# Nanobody design against a Mycolicibacterium DUF4242 domain-containing protein

Target sequence: MGDGRSATNFLAEWYLADLAEATVDDITTRIRTATEVTTAEGAPIRLVATLAVPSDEVLYGVFDAASSDAVVAACLRAGFPQQRLSCDVLTRFASGAA

Starting nanobody (VHH) sequence: QVQLVETGGGLVQAGGSLRLSCATSGFISSSDVMGWYRQAPGKERELVASIFGDDIKMYADSVKGRFTISRDNAKNTISLEMNSLKPDDTAVYYCNIIPYSDLGGQNWGQGTQVTVSS

Backbone model:
Amino acid sequence: MGDGRSATNFLAEWYLADLAEATVDDITTRIRTATEVTTAEGAPIRLVATLAVPSDEVLYGVFDAASSDAVVAACLRAGFPQQRLSCDVLTRFASGAA
Amino acid sequence: QVQLVETGGGLVQAGGSLRLSCATSGFISSSDVMGWYRQAPGKERELVASIFGDDIKMYADSVKGRFTISRDNAKNTISLEMNSLKPDDTAVYYCNIIPYSDLGGQNWGQGTQVTVSS
Repeated sequence: MGDGRSATNFLAEWYLADLAEATVDDITTRIRTATEVTTAEGAPIRLVATLAVPSDEVLYGVFDAASSDAVVAACLRAGFPQQRLSCDVLTRFASGAA
Repeated sequence: QVQLVETGGGLVQAGGSLRLSCATSGFISSSDVMGWYRQAPGKERELVASIFGDDIKMYADSVKGRFTISRDNAKNTISLEMNSLKPDDTAVYYCNIIPYSDLGGQNWGQGTQVTVSS
């Protein structure tokens, strides 16, 4: 049970052309920073991972958050409002990281 | 504090084109996210297009292929070229800038009306 925290995972999607490795890193950092601010304001949220599929022009973000509202707020703060949000996400990590 | 002024709206027939511009009072950094949002009567403000860095662009699905966002560093402006306009594109269009150094410090202009008649 890791750190004893209870949380729900959410999957956000952004449709972005011309994704490159450095670009994905920059967007990820911006979103992560936004989640830290949102958490400090009282809405717990953590960015777990981003997954980029450049050939499909999509970036995915997996969030560990108390609510979908926290995810929406963090994405808006980052300047990347999600274009789709899946709220009933079952997550499994093969390497034990989360 | 960046001041934003949207121009270029108007009345246009379906199938027509418009070009919106957003003049900013301050320096535009490659670390800033700049974008166009729109709000139709009775609806929430929604993202239309955004640009990050030199050429990383995001478009709402409903406008992809018809709208193009661009920036002009020499003029400190961002633009939205809108082609093949549809009545559903009728809205007030707003630009904003979200600086990396001040996440959550969004500034909005007063907006510019776009009306597309059938």

Numbering is sequential along each chain, with no antibody scheme applied. All structures and outcomes here come from computation, not measurement.

The target site combines helical residues (D26, I27, R30, T33), a stretch running from strand into loop (L16 to L19), and a loop at G79, F80 and P81 that leads to Q83. The starting binder sets V33 of CDR1 against target R30 and F80, while its framework rests on P81. CDR2 spans the surface from D18 to Q83, and CDR3 lies along target R30, T33 and R77.

Each mutant is made from the baseline, the best design up to that point, and compared with it.

## The surface around target R30 and F80

Carrying V33E+I56G+I98E+Q106I, the nanobody is probably a far weaker binder than the baseline. No reliable pose emerges. Binder V33 and I98 both lie against target G79, and V33 also touches F80, so the glutamates may bury charge there despite the nearby R30. The mutant also gives up the side chains that pack on target D18 and T23 (I56) and hydrogen-bond to the L76 backbone (Q106). No single replacement can be blamed.

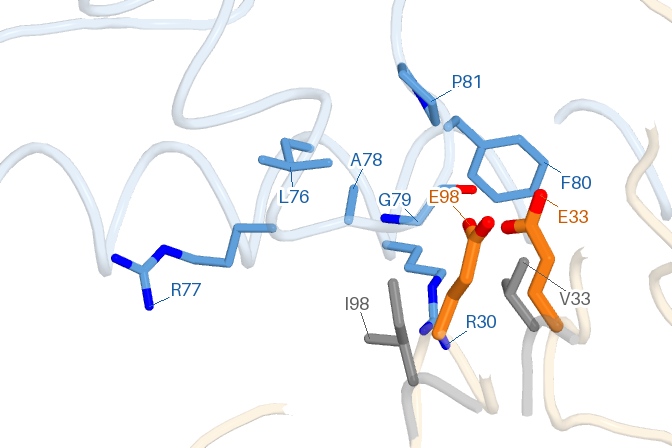
I98E and V33E near target R30, G79 and F80, with the mutant laid onto the baseline pose (old side chains gray, new ones orange, target residues blue). The close-ups each come from a single predicted structure, whose polar contacts are dashed; only those that persist from model to model count as bonds in the text.

By the model's reckoning, F52E binds much more weakly than the baseline. The binder's F52 ring sits against target D26, I27 and F80, and with glutamate the complex cannot be placed with confidence. The likely cause is a lost hydrophobic contact, compounded by a negative charge beside D26.

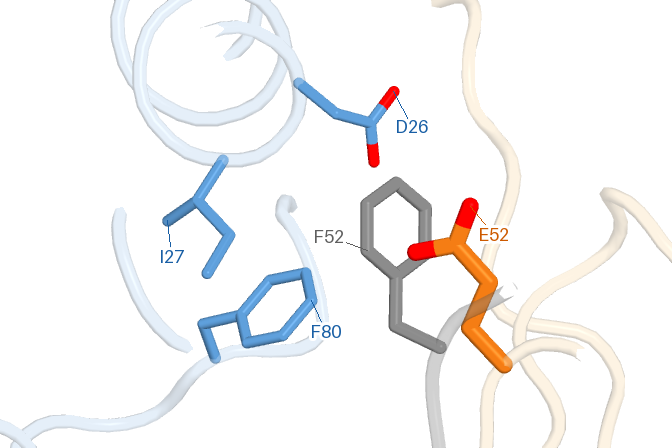
F52E with target D26, I27 and F80.

## CDR2 and the target segment from L16 to T23

Consider I56P. Its predicted affinity is higher than the baseline's. Binder I56 contacts target D18 and T23, whereas the proline keeps T23 and settles against L16 and L19. The leucines plausibly suit a nonpolar side chain better than an aspartate does, and proline may also stiffen the CDR2 turn. I56P joins the baseline.

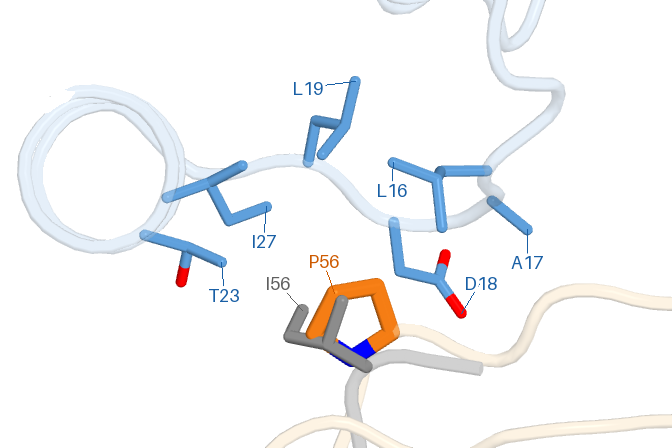
I56P among target L16, D18, L19 and T23.

With D55G, the nanobody is probably a stronger binder than the baseline. Binder D55 only grazes target D18, and the glycine only grazes A17 and D18, so packing explains little. Removing an acid from beside another acid may help, as may glycine's freedom to adopt turn conformations. D55G is kept.

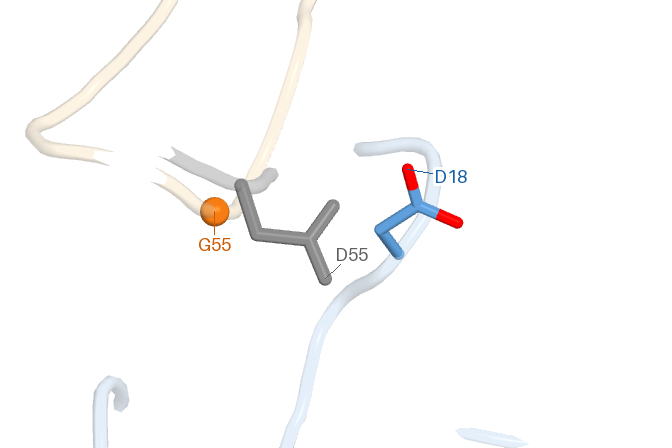
D55G beside target D18.

## Contacts across the site, from target T33 to Q83

The model rates M58R+Y100L a far weaker binder than the baseline. Binder M58 lies on target W14, L16, F80, P81 and Q83. Arginine hydrogen-bonds to Q83 and the P81 backbone but leaves W14 and F80. L100 still packs on target R30 and T33, without the tyrosine's hydrogen bond to T33.

Although binder P56 gains contact with L16, its neighbor K57 loses a backbone hydrogen bond with target A17 and a salt bridge with D18, and Y59 loses its backbone bond to Q83. The arginine's new bonds seem poor compensation for this loosening of CDR2.

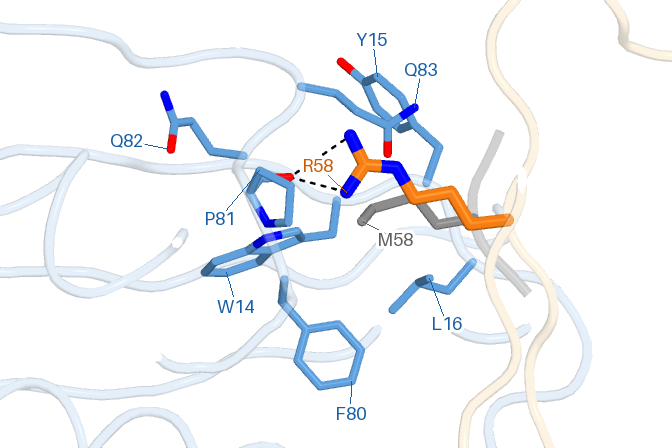
M58R with target W14, L16, F80, P81 and Q83.

For S31I+F52L+G55N+Y100L, computed affinity falls far below the baseline's. Binder I31 keeps the backbone bond to target R30, L52 touches the same residues as F52, and N55 brushes D18 and T23. L100 again lacks the bond to target T33, while P56 gains I27. These modest shifts do not explain so large a drop.

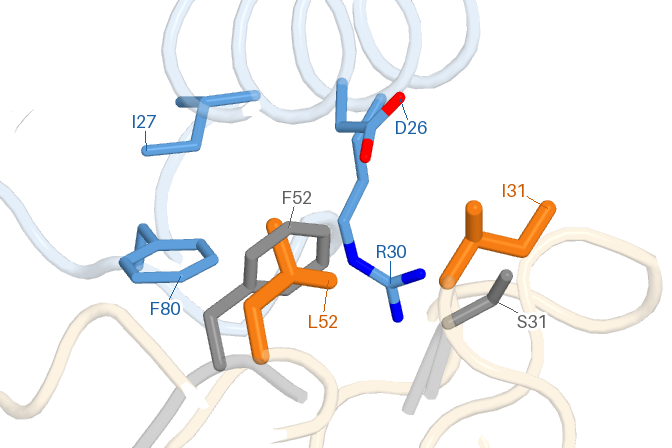
F52L and S31I with target D26, I27, R30 and F80.

Carrying P56H+K57L, the nanobody probably binds far more weakly than the baseline, and its pose is uncertain. Histidine puts a larger, polar ring where binder P56 fits against target L19 and T23. Leucine cannot reproduce the K57 salt bridge to target D18. Either change might also disturb the backbone pairing with A17.

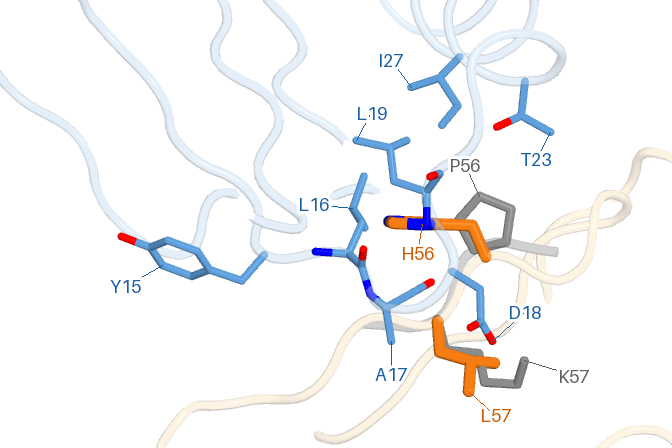
P56H and K57L near target A17, D18, L19 and T23, with the mutant laid onto the baseline pose.

By the model's reckoning, F52L+Y100L is a stronger binder than the baseline. Binder L52 retains target D26, I27 and F80, and L100 retains R30 and T33 without the hydrogen bond. Elsewhere, binder S50 gains a hydrogen bond to the target G79 backbone and P56 reaches L16, while M58 leaves W14. Smaller side chains may let CDR2 seat better, though neither replacement can be credited separately. Both are carried forward.

The same pair is present in S31I+F52L+G55N+Y100L, so that loss points to S31I, G55N or both. Likewise, M58R becomes the main suspect in M58R+Y100L.

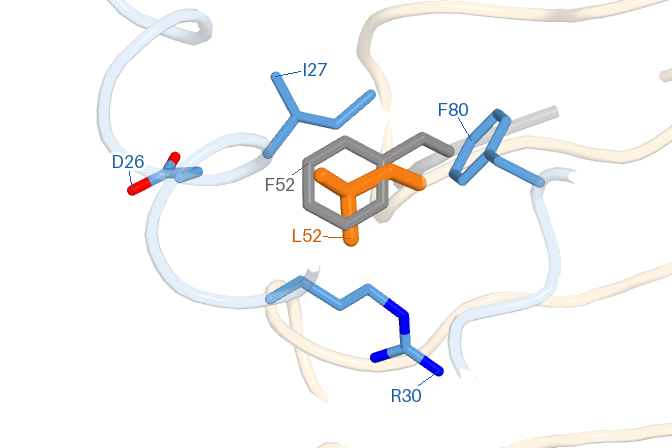
F52L with target D26, I27, R30 and F80.

Consider M58F. Relative to the baseline, predicted affinity is essentially unchanged. The ring keeps methionine's contacts with target F80, P81 and Q83 but not L16. Binder D61 gains a hydrogen bond to Q83, and V33 comes away from G79. The patch appears to accept either hydrophobic side chain, and the baseline keeps M58.

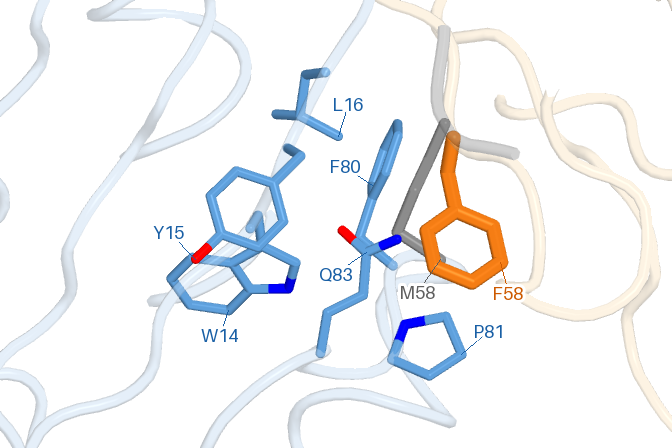
M58F with target L16, F80, P81 and Q83.

Carrying V33T+M58F+L100E+S101Y, the nanobody is probably a stronger binder than the baseline. Threonine at binder position 33 is about the size of valine, still packs on target R30 and F80, and adds a hydrogen bond to R30. F58 again covers F80, P81 and Q83. E100 touches target T33 but no longer R30. Y101, where serine had no stable contact, extends along the helix onto target T33 and V37.

Binder L47 and I98 gain contact with G79, while S31 loses its backbone bond to R30 and L103 leaves target T33 and A34. Since M58F alone is neutral, the new threonine bond and tyrosine packing are plausible sources of the gain, but neither is tested alone. All four replacements enter the baseline.

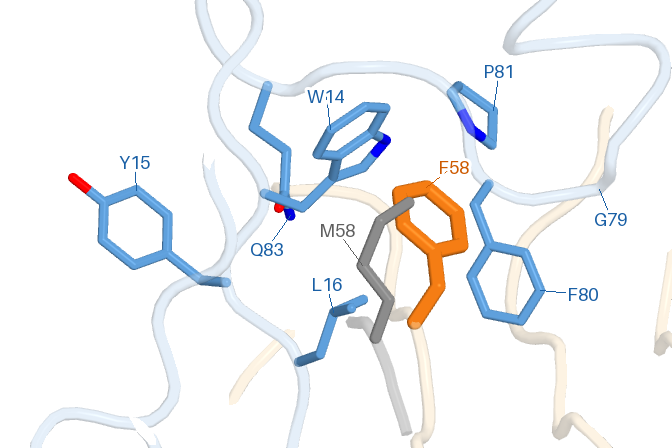
M58F with target L16, F80, P81 and Q83.

## The CDR2 strand facing target D18 and Q83

The model makes F58D+Y59L a much weaker binder than the baseline and finds no dependable pose. Aspartate puts a short, charged group where binder F58 covers target F80 and P81. Binder Y59 bonds to Q83 through its backbone, which leucine could also do in principle. F58D is therefore the likelier cause, though this mutant does not separate the two.

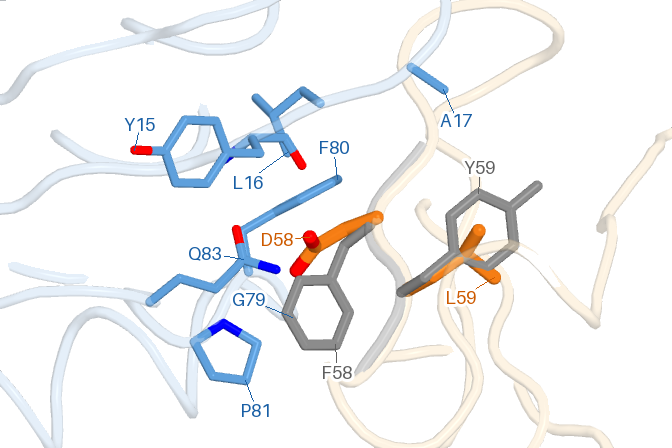
F58D and Y59L near target F80, P81 and Q83, with the mutant laid onto the baseline pose.

With K57V+E100H, computed affinity is far lower than the baseline's, and the binding mode is unresolved. Valine removes the salt bridge from binder K57 to target D18, and histidine replaces the glutamate resting on target T33. Position 100 has been tyrosine, leucine and glutamate in successive baselines, whereas both mutants lacking K57 lose their pose. This suggests that the lysine matters, although it is never replaced alone.

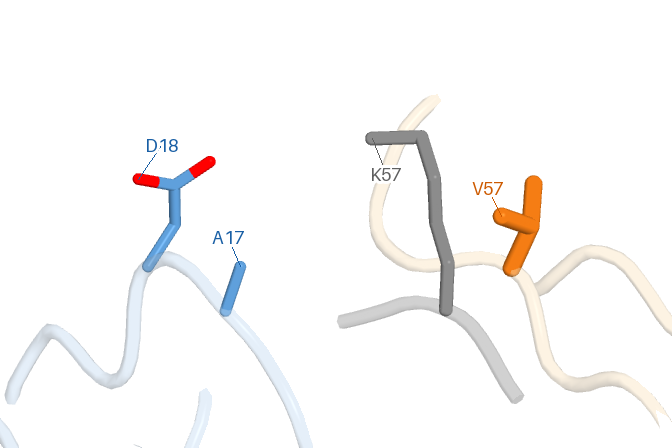
K57V with target A17 and D18.

Carrying F58K, the nanobody is probably far weaker in binding than the baseline. No convincing complex forms. Lysine trades the ring that covers target F80, P81 and Q83 for a flexible, charged chain. Together with the arginine and aspartate mutants, this single replacement suggests that the patch tolerates neither sign of charge.

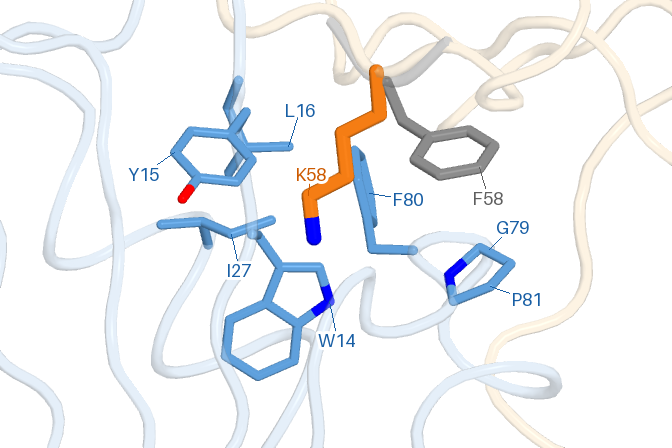
F58K near target L16, F80 and P81, with the mutant laid onto the baseline pose.

## The target G79 loop and its surroundings

By the model's reckoning, S50Y binds far more weakly than the baseline, with no trustworthy pose. The small hydroxyl of binder S50 hydrogen-bonds to the target G79 backbone. Tyrosine also has a hydroxyl, but at the end of a bulky ring that probably cannot fit where the chains approach so closely.

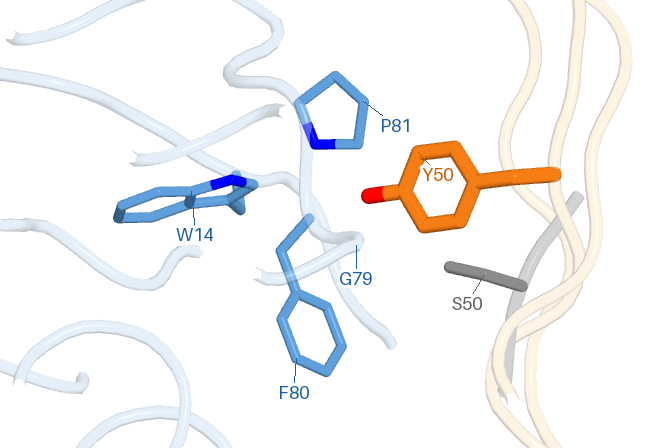
S50Y with target G79, F80 and P81.

Consider S50A+G55T+I98V+P99I. Predicted affinity drops far below the baseline's, and the pose again becomes uncertain. Alanine cannot make the serine's bond to target G79, and threonine restricts the CDR2 turn near A17 and D18. Valine shortens binder I98, which packs on G79 and bonds to R30 through its backbone. Binder P99 hardly reaches R30 and R77 but may hold CDR3 in shape. Any of these changes could contribute.

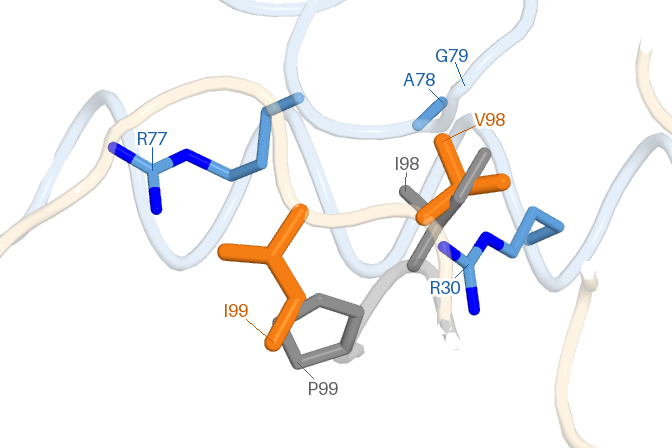
I98V and P99I near target R30, R77 and G79, with the mutant laid onto the baseline pose.

Carrying T33I+L52A+F58W+Y59F, the nanobody is probably a weaker binder than the baseline. Binder I33 packs on target R30 and F80 but lacks the threonine's hydrogen bond. A52 loses D26 and I27 and only skims F80. W58 keeps the phenylalanine's contacts, adds L16, and hydrogen-bonds to Q83 and the P81 backbone, while F59 preserves the backbone bond to Q83.

Elsewhere, binder D54 meets target T23 and approaches the like-charged D26, P56 trades L16 for I27, and L47 leaves G79. The losses at positions 33 and 52 plausibly outweigh whatever tryptophan adds. The baseline stays as it is.

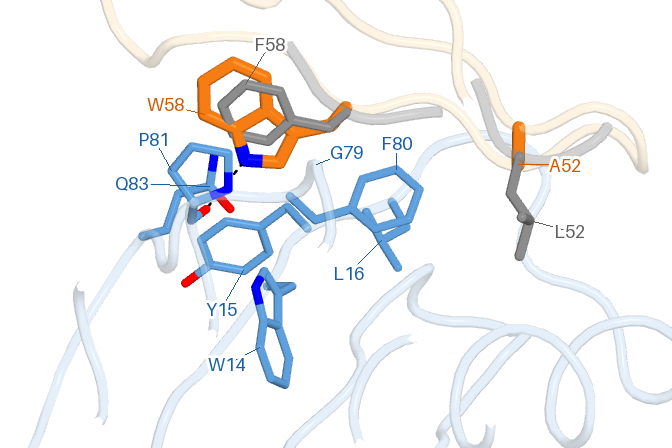
F58W and L52A with target L16, F80, P81 and Q83.

## What the target favors in a binder

The best design is V33T+F52L+D55G+I56P+M58F+Y100E+S101Y relative to the start. It is predicted to bind far better than the starting nanobody, and its modelled interface is confident.

Best design sequence: QVQLVETGGGLVQAGGSLRLSCATSGFISSSDTMGWYRQAPGKERELVASILGDGPKFYADSVKGRFTISRDNAKNTISLEMNSLKPDDTAVYYCNIIPEYDLGGQNWGQGTQVTVSS

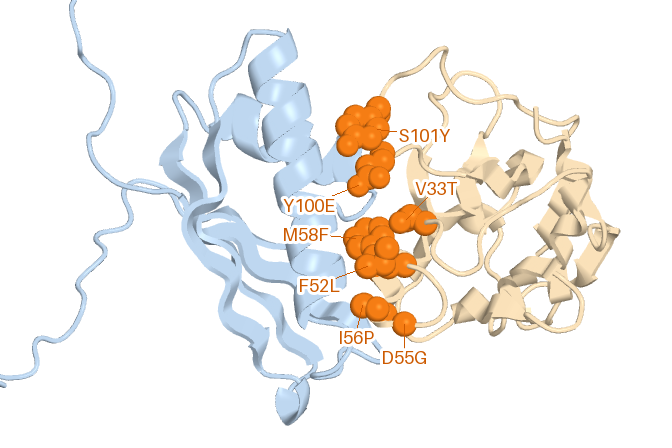
The whole complex, with the target pale blue, the binder pale orange and side chains that differ from the start as orange spheres.

The predictions favor an interface carried largely by CDR2, with hydrophobic side chains on both sides of target F80: leucine or phenylalanine at binder position 52, and methionine or phenylalanine at 58. They favor glycine at 55 and proline at 56, each supported by a single replacement. Small, polar S50 suits the target G79 backbone, K57 pairs with A17 and D18, and the backbone at 59 bonds to Q83.

Along the target helix, the favored combination has binder T33 bonding to R30, I98 against R30 and G79, and an aromatic Y101 reaching target T33 and V37. Binder position 100 appears more permissive. These preferences are less certain because they rest on combined replacements.

The predictions argue against an acid at binder position 52 or 55, charge at 58 and bulk at 50. More tentatively, they disfavor removing K57 or shrinking 52 to alanine. Added hydrogen bonds do not appear to rescue a design that gives up packing around target F80.